# Substitutions in a minibinder against a GIY-YIG nuclease

The site on this GIY-YIG nuclease family protein from Fusobacteriaceae posed a mixed chemical problem. Lysines and arginines lay among tyrosines, a few acidic residues and a glycine-rich loop, so a binder had to accommodate charge, nonpolar surface and exposed backbone close together.

Target sequence: MESNLWYVYMLRCEDNSIYTGIAKNYEKRFKEHLDGVGAKYTKSRKPVKIEKIFQCFTRSEASKLEYKIKKLTKIKKEKLIFE

Starting minibinder, 94 residues: MSKYDKKLASYLRSAIIVFKSIKRRIDKSSSKKVKIALADRMDDLFEVVLKKIAKAKNPEVKEYGKDLLKMAEQYDPQGQIYFLENQLEELENQ

In silico complex, binder last:
Amino acid sequence: MESNLWYVYMLRCEDNSIYTGIAKNYEKRFKEHLDGVGAKYTKSRKPVKIEKIFQCFTRSEASKLEYKIKKLTKIKKEKLIFE
Amino acid sequence: MSKYDKKLASYLRSAIIVFKSIKRRIDKSSSKKVKIALADRMDDLFEVVLKKIAKAKNPEVKEYGKDLLKMAEQYDPQGQIYFLENQLEELENQ
Repeated sequence: MESNLWYVYMLRCEDNSIYTGIAKNYEKRFKEHLDGVGAKYTKSRKPVKIEKIFQCFTRSEASKLEYKIKKLTKIKKEKLIFE
Repeated sequence: MSKYDKKLASYLRSAIIVFKSIKRRIDKSSSKKVKIALADRMDDLFEVVLKKIAKAKNPEVKEYGKDLLKMAEQYDPQGQIYFLENQLEELENQ
């Protein structure tokens, strides 16, 4: 049974930076980042764990949230993870 | 829809097919070096496509294109495909 849900996920990287992405399977996507086939951002900043997951019902909703979060300052991203 | 945006939608439809084809090759390969090279190729193509999106007449599509040029390295291969699909939908629904 596969979910029809979409996820926005936030990764903690080894340099303490935060990467945001979307996926239907965030665990598989996390592994892809670890294997160096994710974004350029995570190739030089090895992800260490998933800090936060947001559930969305559509690709458009997830992509808009991803975009909004990517534009946030580090401090605001940390606040989202803490909440 | 403007003449430019009609041509852009047609271009995006073709680009999405190409991106999905490359992504399938990444998924099927057993070589990390091949996977990385293909992902790098998608990154290069993504910047080319984003430059065209940044010239859209639809103001939301144009703004997304301009912003993503600044942060293209933060989109993984599948995220690139999802973004392009969303822009195509935005153009076709105006």

All structures and binding outcomes described here came from computational prediction, and none was measured. Each trial applied substitutions to the working design, the best binder found up to that point, and was compared with it. Substitutions always refer to the binder, and target residues are labelled as such.

## Trial 1: E73I

E73I came out behind in the prediction. In the binder's loop between helices 3 and 4, both residues packed against target K40 and made backbone hydrogen bonds with target K40 and Y41. With these contacts unchanged, the cost may have come from removing a negative charge beside a lysine.

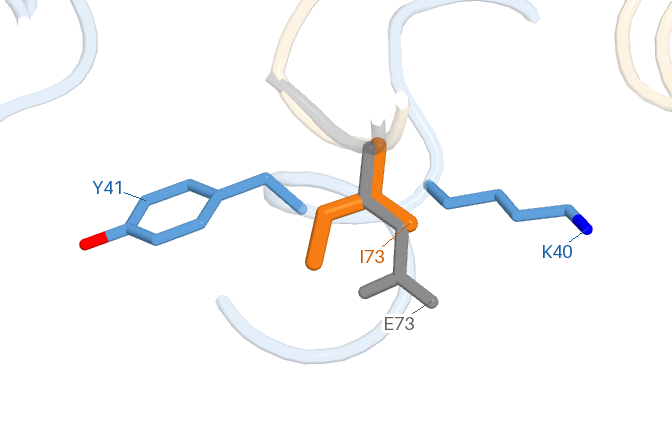
E73I near target K40 and Y41, with the old side chain in gray, the new one in orange and target residues in blue. These views use one predicted model apiece and draw its polar contacts as dashes; a bond that most other predictions lack is treated as absent in the text.

## Trial 2: Y64W/M71Q/E73R/Q78Y

With Y64W/M71Q/E73R/Q78Y, the modelled interaction got much weaker. Binder W64 and Y78 still packed against target Y67 and R29, respectively, but Q71 lost the methionine's packing against target Y67 and K70. Binder R73 gave up the backbone hydrogen bonds and brought positive charge close to target K40. Both changes were plausible liabilities, although neither was isolated.

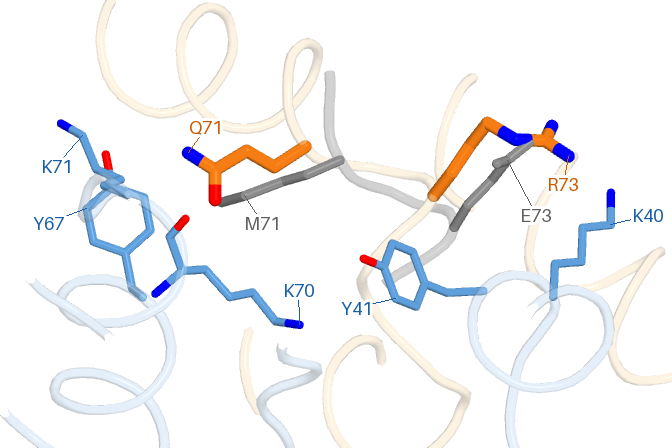
E73R and M71Q with target K40, Y41, Y67, K70 and K71.

## Trial 3: P77S

P77S was predicted to be severely damaging. At the start of binder helix 4, proline had rested against target G38, whereas serine only grazed target V37. The proline ring probably both covered the target's glycine-rich loop and restrained the binder backbone.

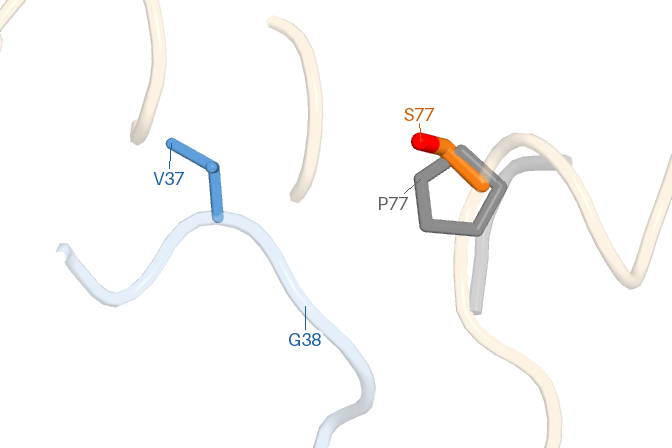
P77S beside target V37 and G38.

## Trial 4: D40Y/D76K/P77D/Q78N

D40Y/D76K/P77D/Q78N fell far behind in the prediction, and no reliable binding pose emerged. Binder D40 had formed a salt bridge with target K43, and P77 and Q78 had contacted target G38 and R29. Binder D76 had paired with target R29 and hydrogen-bonded to target Y9 and H33. Reversing its charge was one likely cause, as was losing the proline.

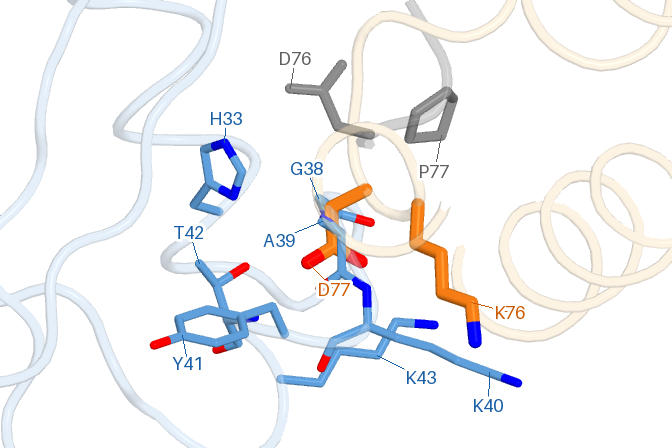
D76K and P77D laid onto the earlier design's pose, near target H33, G38, A39 and K43.

## Trial 5: Y75R

The modelled interface deteriorated sharply with Y75R. The binder's loop tyrosine had lain against target E66 and K70, while the arginine variant could not be placed with confidence. A flexible cation may have been a poor replacement for a ring next to that lysine.

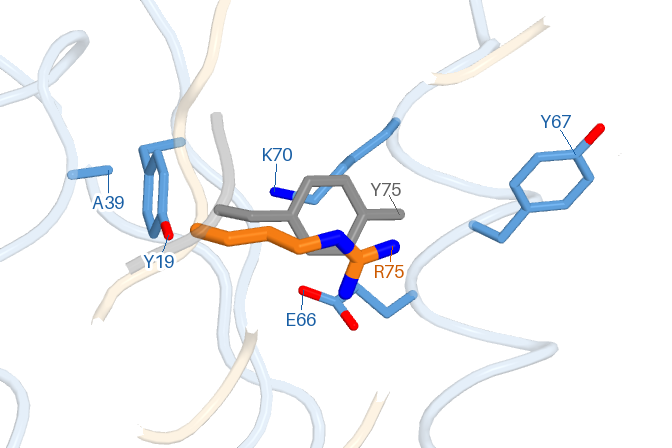
Y75R superposed on the earlier design's pose, with target Y19, E66, Y67 and K70.

## Trial 6: Q74H

Q74H weakened the modelled interaction. Binder Q74 had packed against target Y41 and K70 and made backbone hydrogen bonds to target Y19 and K70. Histidine kept only the bond to target Y19, and neighboring binder E73 shifted from target K40 and Y41 to target Y19 and T20. The ring apparently changed how the loop sat.

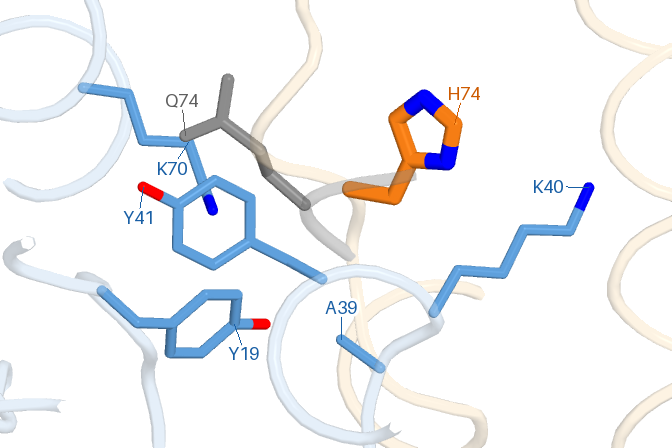
Q74H among target Y19, K40, Y41 and K70.

## Trial 7: Y75E/Q78K

Y75E/Q78K was predicted to be highly damaging and left the pose uncertain. Judging from the earlier contacts, it replaced a ring with an acid near target E66 and put a lysine near target R29. Either position could have suffered from repulsion or lost packing.

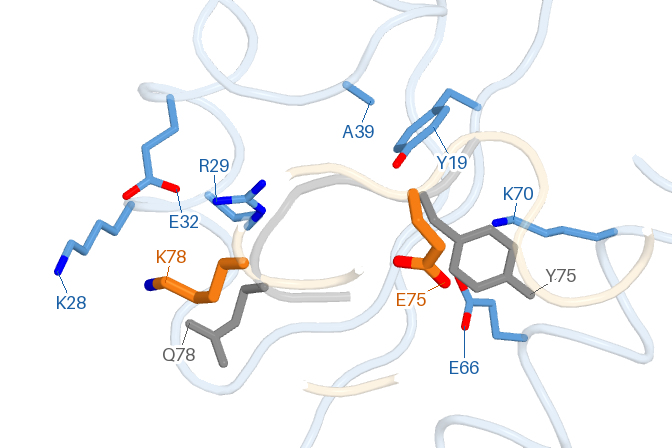
Y75E and Q78K with target R29, E32, E66 and K70.

## Trial 8: K32E/Y75F/D76T/N86E

The prediction placed K32E/Y75F/D76T/N86E far behind, without a dependable pose. The substitutions removed the charges that had paired binder K32 with target D35 and binder D76 with target R29. They also took the hydroxyl off binder Y75 and replaced N86, a hydrogen-bonding partner of target R59 and S63. Their individual effects could not be separated.

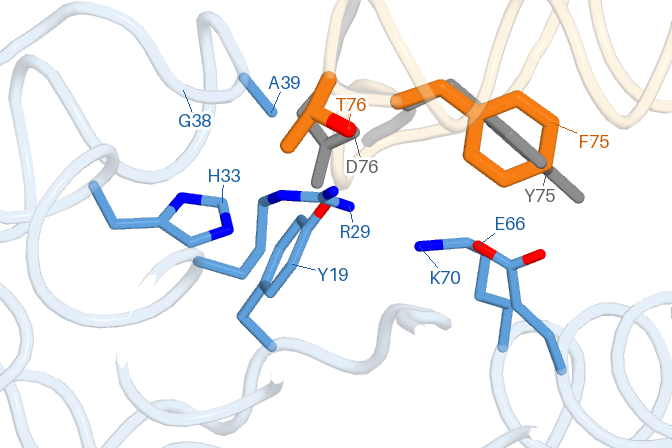
D76T and Y75F laid onto the earlier design's pose, with target R29, H33, E66 and K70.

## Trial 9: E73D/N86Y

E73D/N86Y came out ahead in the prediction and replaced the starting sequence as the working design. Binder D73 preserved the negative charge and the backbone bonds to target K40 and Y41. On helix 4, Y86 traded the asparagine's hydrogen bonds for packing across target S60, S63 and K64, and binder E89 gained a hydrogen bond to target S60.

The broader packing may have outweighed the loss of links from binder K23 to target E32 and from binder D76 to target H33, but neither substitution was tested alone.

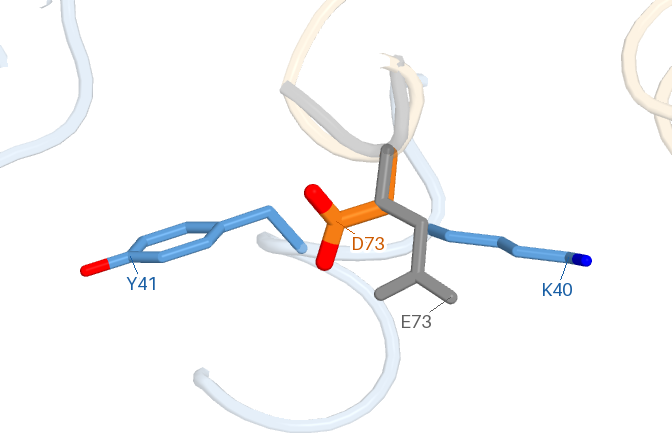
E73D beside target K40 and Y41.

## Trial 10: Y82D

With Y82D, the modelled interface deteriorated. Aspartate on binder helix 4 still touched target W6, I22 and R59, so no lost partner explained the result. A small charged group probably suited the nonpolar tryptophan and isoleucine less well than a ring did.

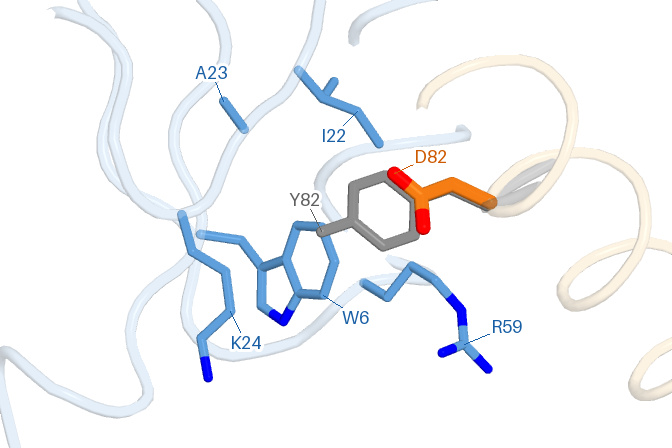
Y82D against target W6, I22 and R59.

## Trial 11: Y75F

Y75F alone was predicted to be advantageous and was carried forward. The ring stayed against target K70 but left target E66, while binder D76 gained packing against target R29. Binder M71 lost contact with target Y67, and binder E89 lost its bond to target S60. Removing the hydroxyl may have let the loop settle better, suggesting that Y75F by itself did not explain trial 8.

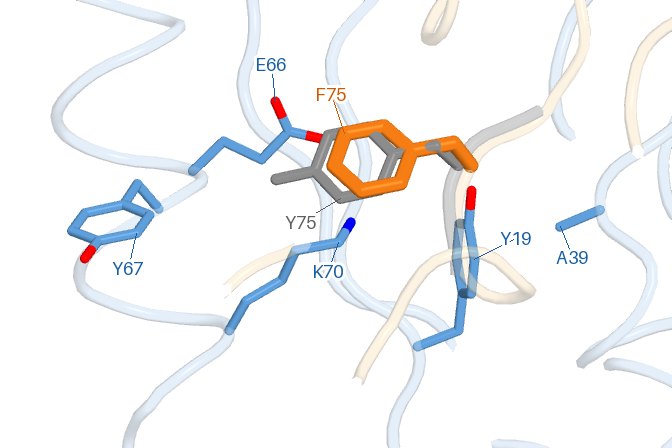
Y75F with target Y19, E66, Y67 and K70.

## Trial 12: I36K

I36K was predicted to be tolerated, with essentially no change, and was not retained. Isoleucine on binder helix 2 had only brushed target D35, G36, V37 and K43, and lysine found no lasting partner, so there was apparently little to lose.

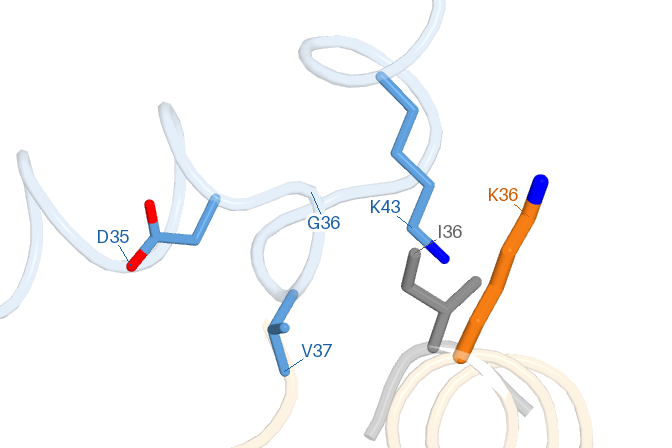
I36K near target D35, G36, V37 and K43.

## Trial 13: Q78V

Q78V made the modelled interaction much weaker. Valine on helix 4 still met target R29, but binder D76 lost a hydrogen bond it had been making to target Y19. Restored packing by binder M71 and F75 did not compensate. A short, branched side chain may have disturbed the first helical turn and the adjoining loop.

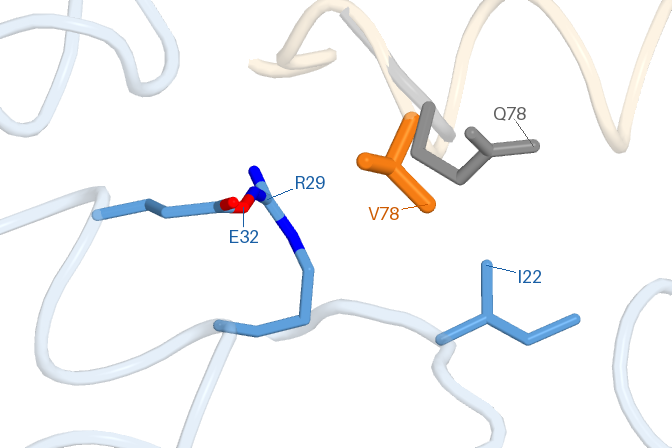
Q78V with target I22, R29 and E32.

## Trial 14: A9I/I36K/L68A/M71W

The modelled interface improved with A9I/I36K/L68A/M71W, and all four entered the working design. On helix 3, W71 spanned target Y67, K70 and K71, where methionine had reached only target K70. Binder A68 gave up the leucine's contact with target Y67, and binder D67 lost its salt bridge to target K71.

Binder K36 now lay against target G36, while position 9 still had no persistent target contact. The broad indole, perhaps given room by alanine, offered a plausible but untested explanation.

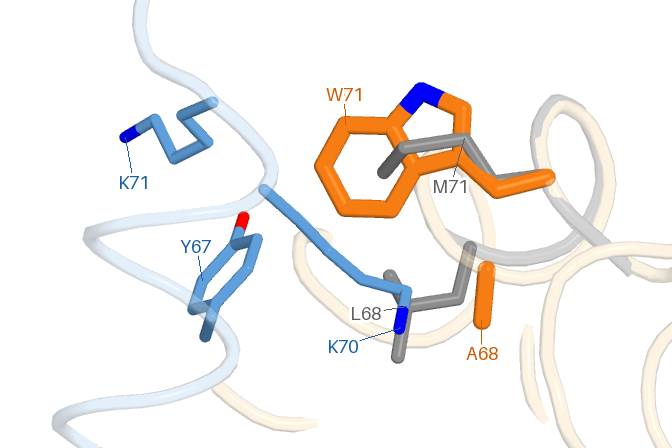
M71W and L68A beside target Y67, K70 and K71.

## Trial 15: F75Y/Y82F

F75Y/Y82F came out behind in the prediction. Both rings kept their partners, but binder E85 and Y86 lost packing against target R59 and S60, respectively. Salt bridges gained from binder E63 and D67 to target K71 were not enough. Undoing trial 11 could have accounted for the decline, leaving the effect of Y82F unresolved.

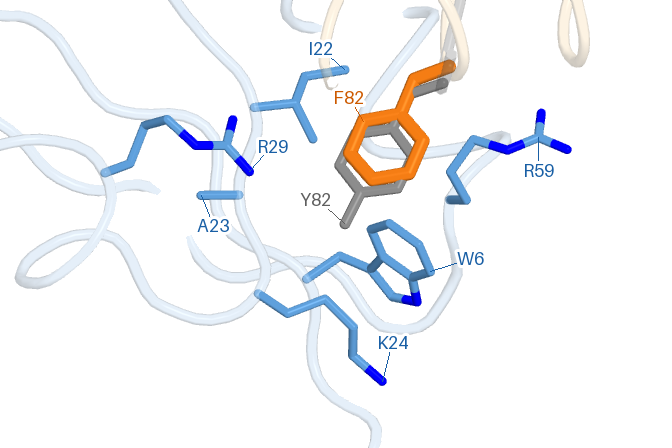
Y82F with target W6, I22, R29 and R59.

## Trial 16: E63Y

E63Y was predicted to be strongly damaging. Glutamate on binder helix 3 had made only glancing contact with target Y67 and K71, and tyrosine made none consistently. Losing an acid near a lysine may have mattered, but the contacts did not explain so large an effect.

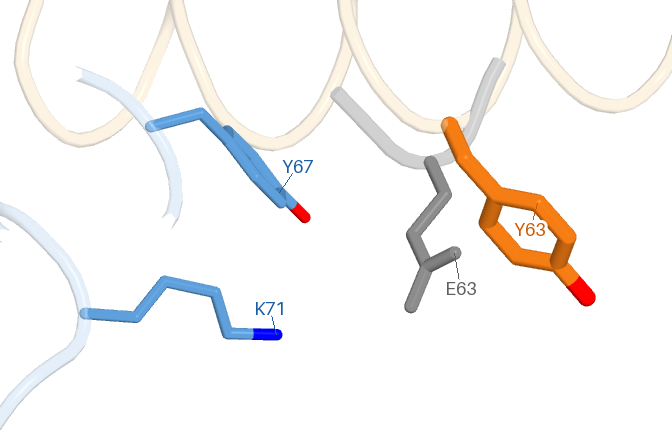
E63Y near target Y67 and K71.

## Trial 17: K36V/D67I

After K36V/D67I, the modelled interaction was far weaker. Binder I67 still touched target Y67 but could not replace the aspartate's hydrogen bond, and binder W71 lost contact with that ring. On helix 2, V36 only skimmed the target loop, and binder K32 separated from target D35. Both regions loosened, so either substitution could have been responsible.

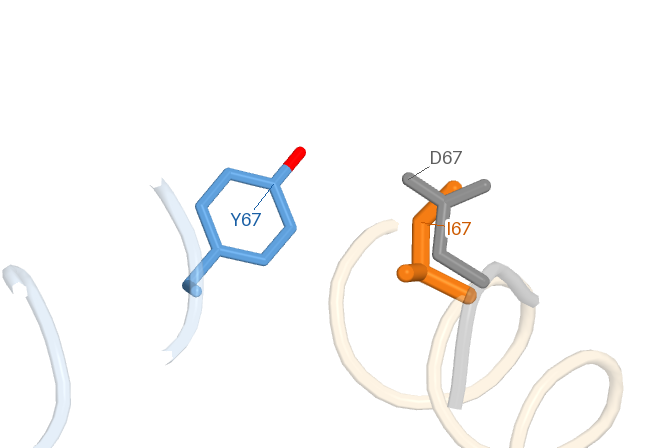
D67I against target Y67.

## Trial 18: Q74E/F75Y/D76S/Y86D

Q74E/F75Y/D76S/Y86D caused a large deterioration of the modelled interface. Binder positions 74 and 75 kept their contacts, but S76 offered target R29 a hydrogen bond in place of a salt bridge, and P77 and Q78 lost their packing. Binder D86 exchanged the tyrosine's packing for a hydrogen bond to target S63 and a salt bridge to target R59, which binder E89 relinquished. The new polar contacts apparently could not offset these combined losses.

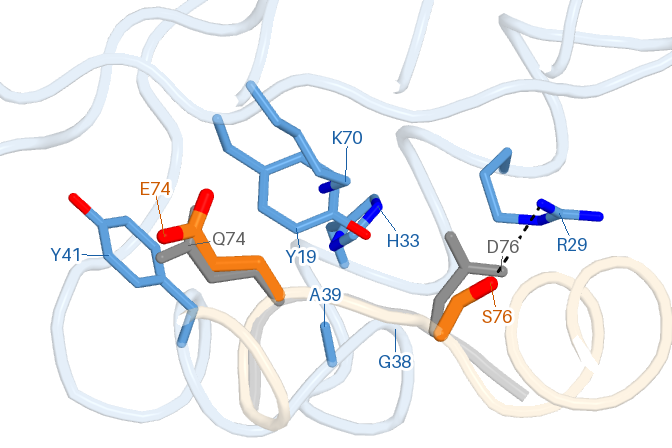
D76S and Q74E among target Y19, R29, G38, Y41 and K70.

## The resulting design

The best design came from trial 14. It carried A9I/I36K/L68A/M71W/E73D/Y75F/N86Y and came out far ahead of the start in the prediction, with a confidently modelled interface.

Final sequence: MSKYDKKLISYLRSAIIVFKSIKRRIDKSSSKKVKKALADRMDDLFEVVLKKIAKAKNPEVKEYGKDALKWADQFDPQGQIYFLEYQLEELENQ

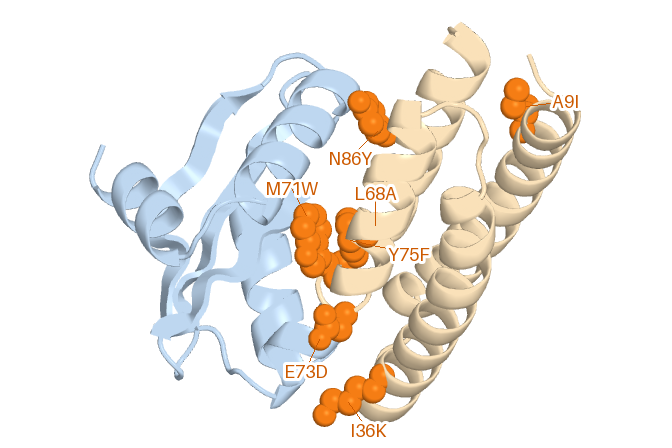
The final complex, with the target in pale blue, the binder in pale orange and side chains that differ from the start as orange spheres.

## What the predictions favored

The predictions favored a closely fitted stretch from binder position 73 to 78. This meant an acid at 73 beside target K40, glutamine at 74 against target Y19 and Y41, and phenylalanine at 75 against target K70. Proline at 77 covered target G38, while aspartate at 76 and glutamine at 78 engaged target R29, although position 76 was never varied alone.

On either side, the favored designs presented broad aromatic surfaces: tyrosine at 82 against target W6 and I22, tyrosine at 86 along target S60, S63 and K64, and tryptophan at 71 across target Y67, K70 and K71. They also retained acids at binder positions 63 and 67. Support for binder positions 67, 71 and 86 came only from combined substitutions.

The predictions argued against positive charge at binder positions 73, 75, 76 and 78, most directly at 75. They also disfavored replacing the proline, putting histidine at 74 or valine at 78, and exchanging a packed aromatic ring for an acid, even on a target this rich in lysine and arginine.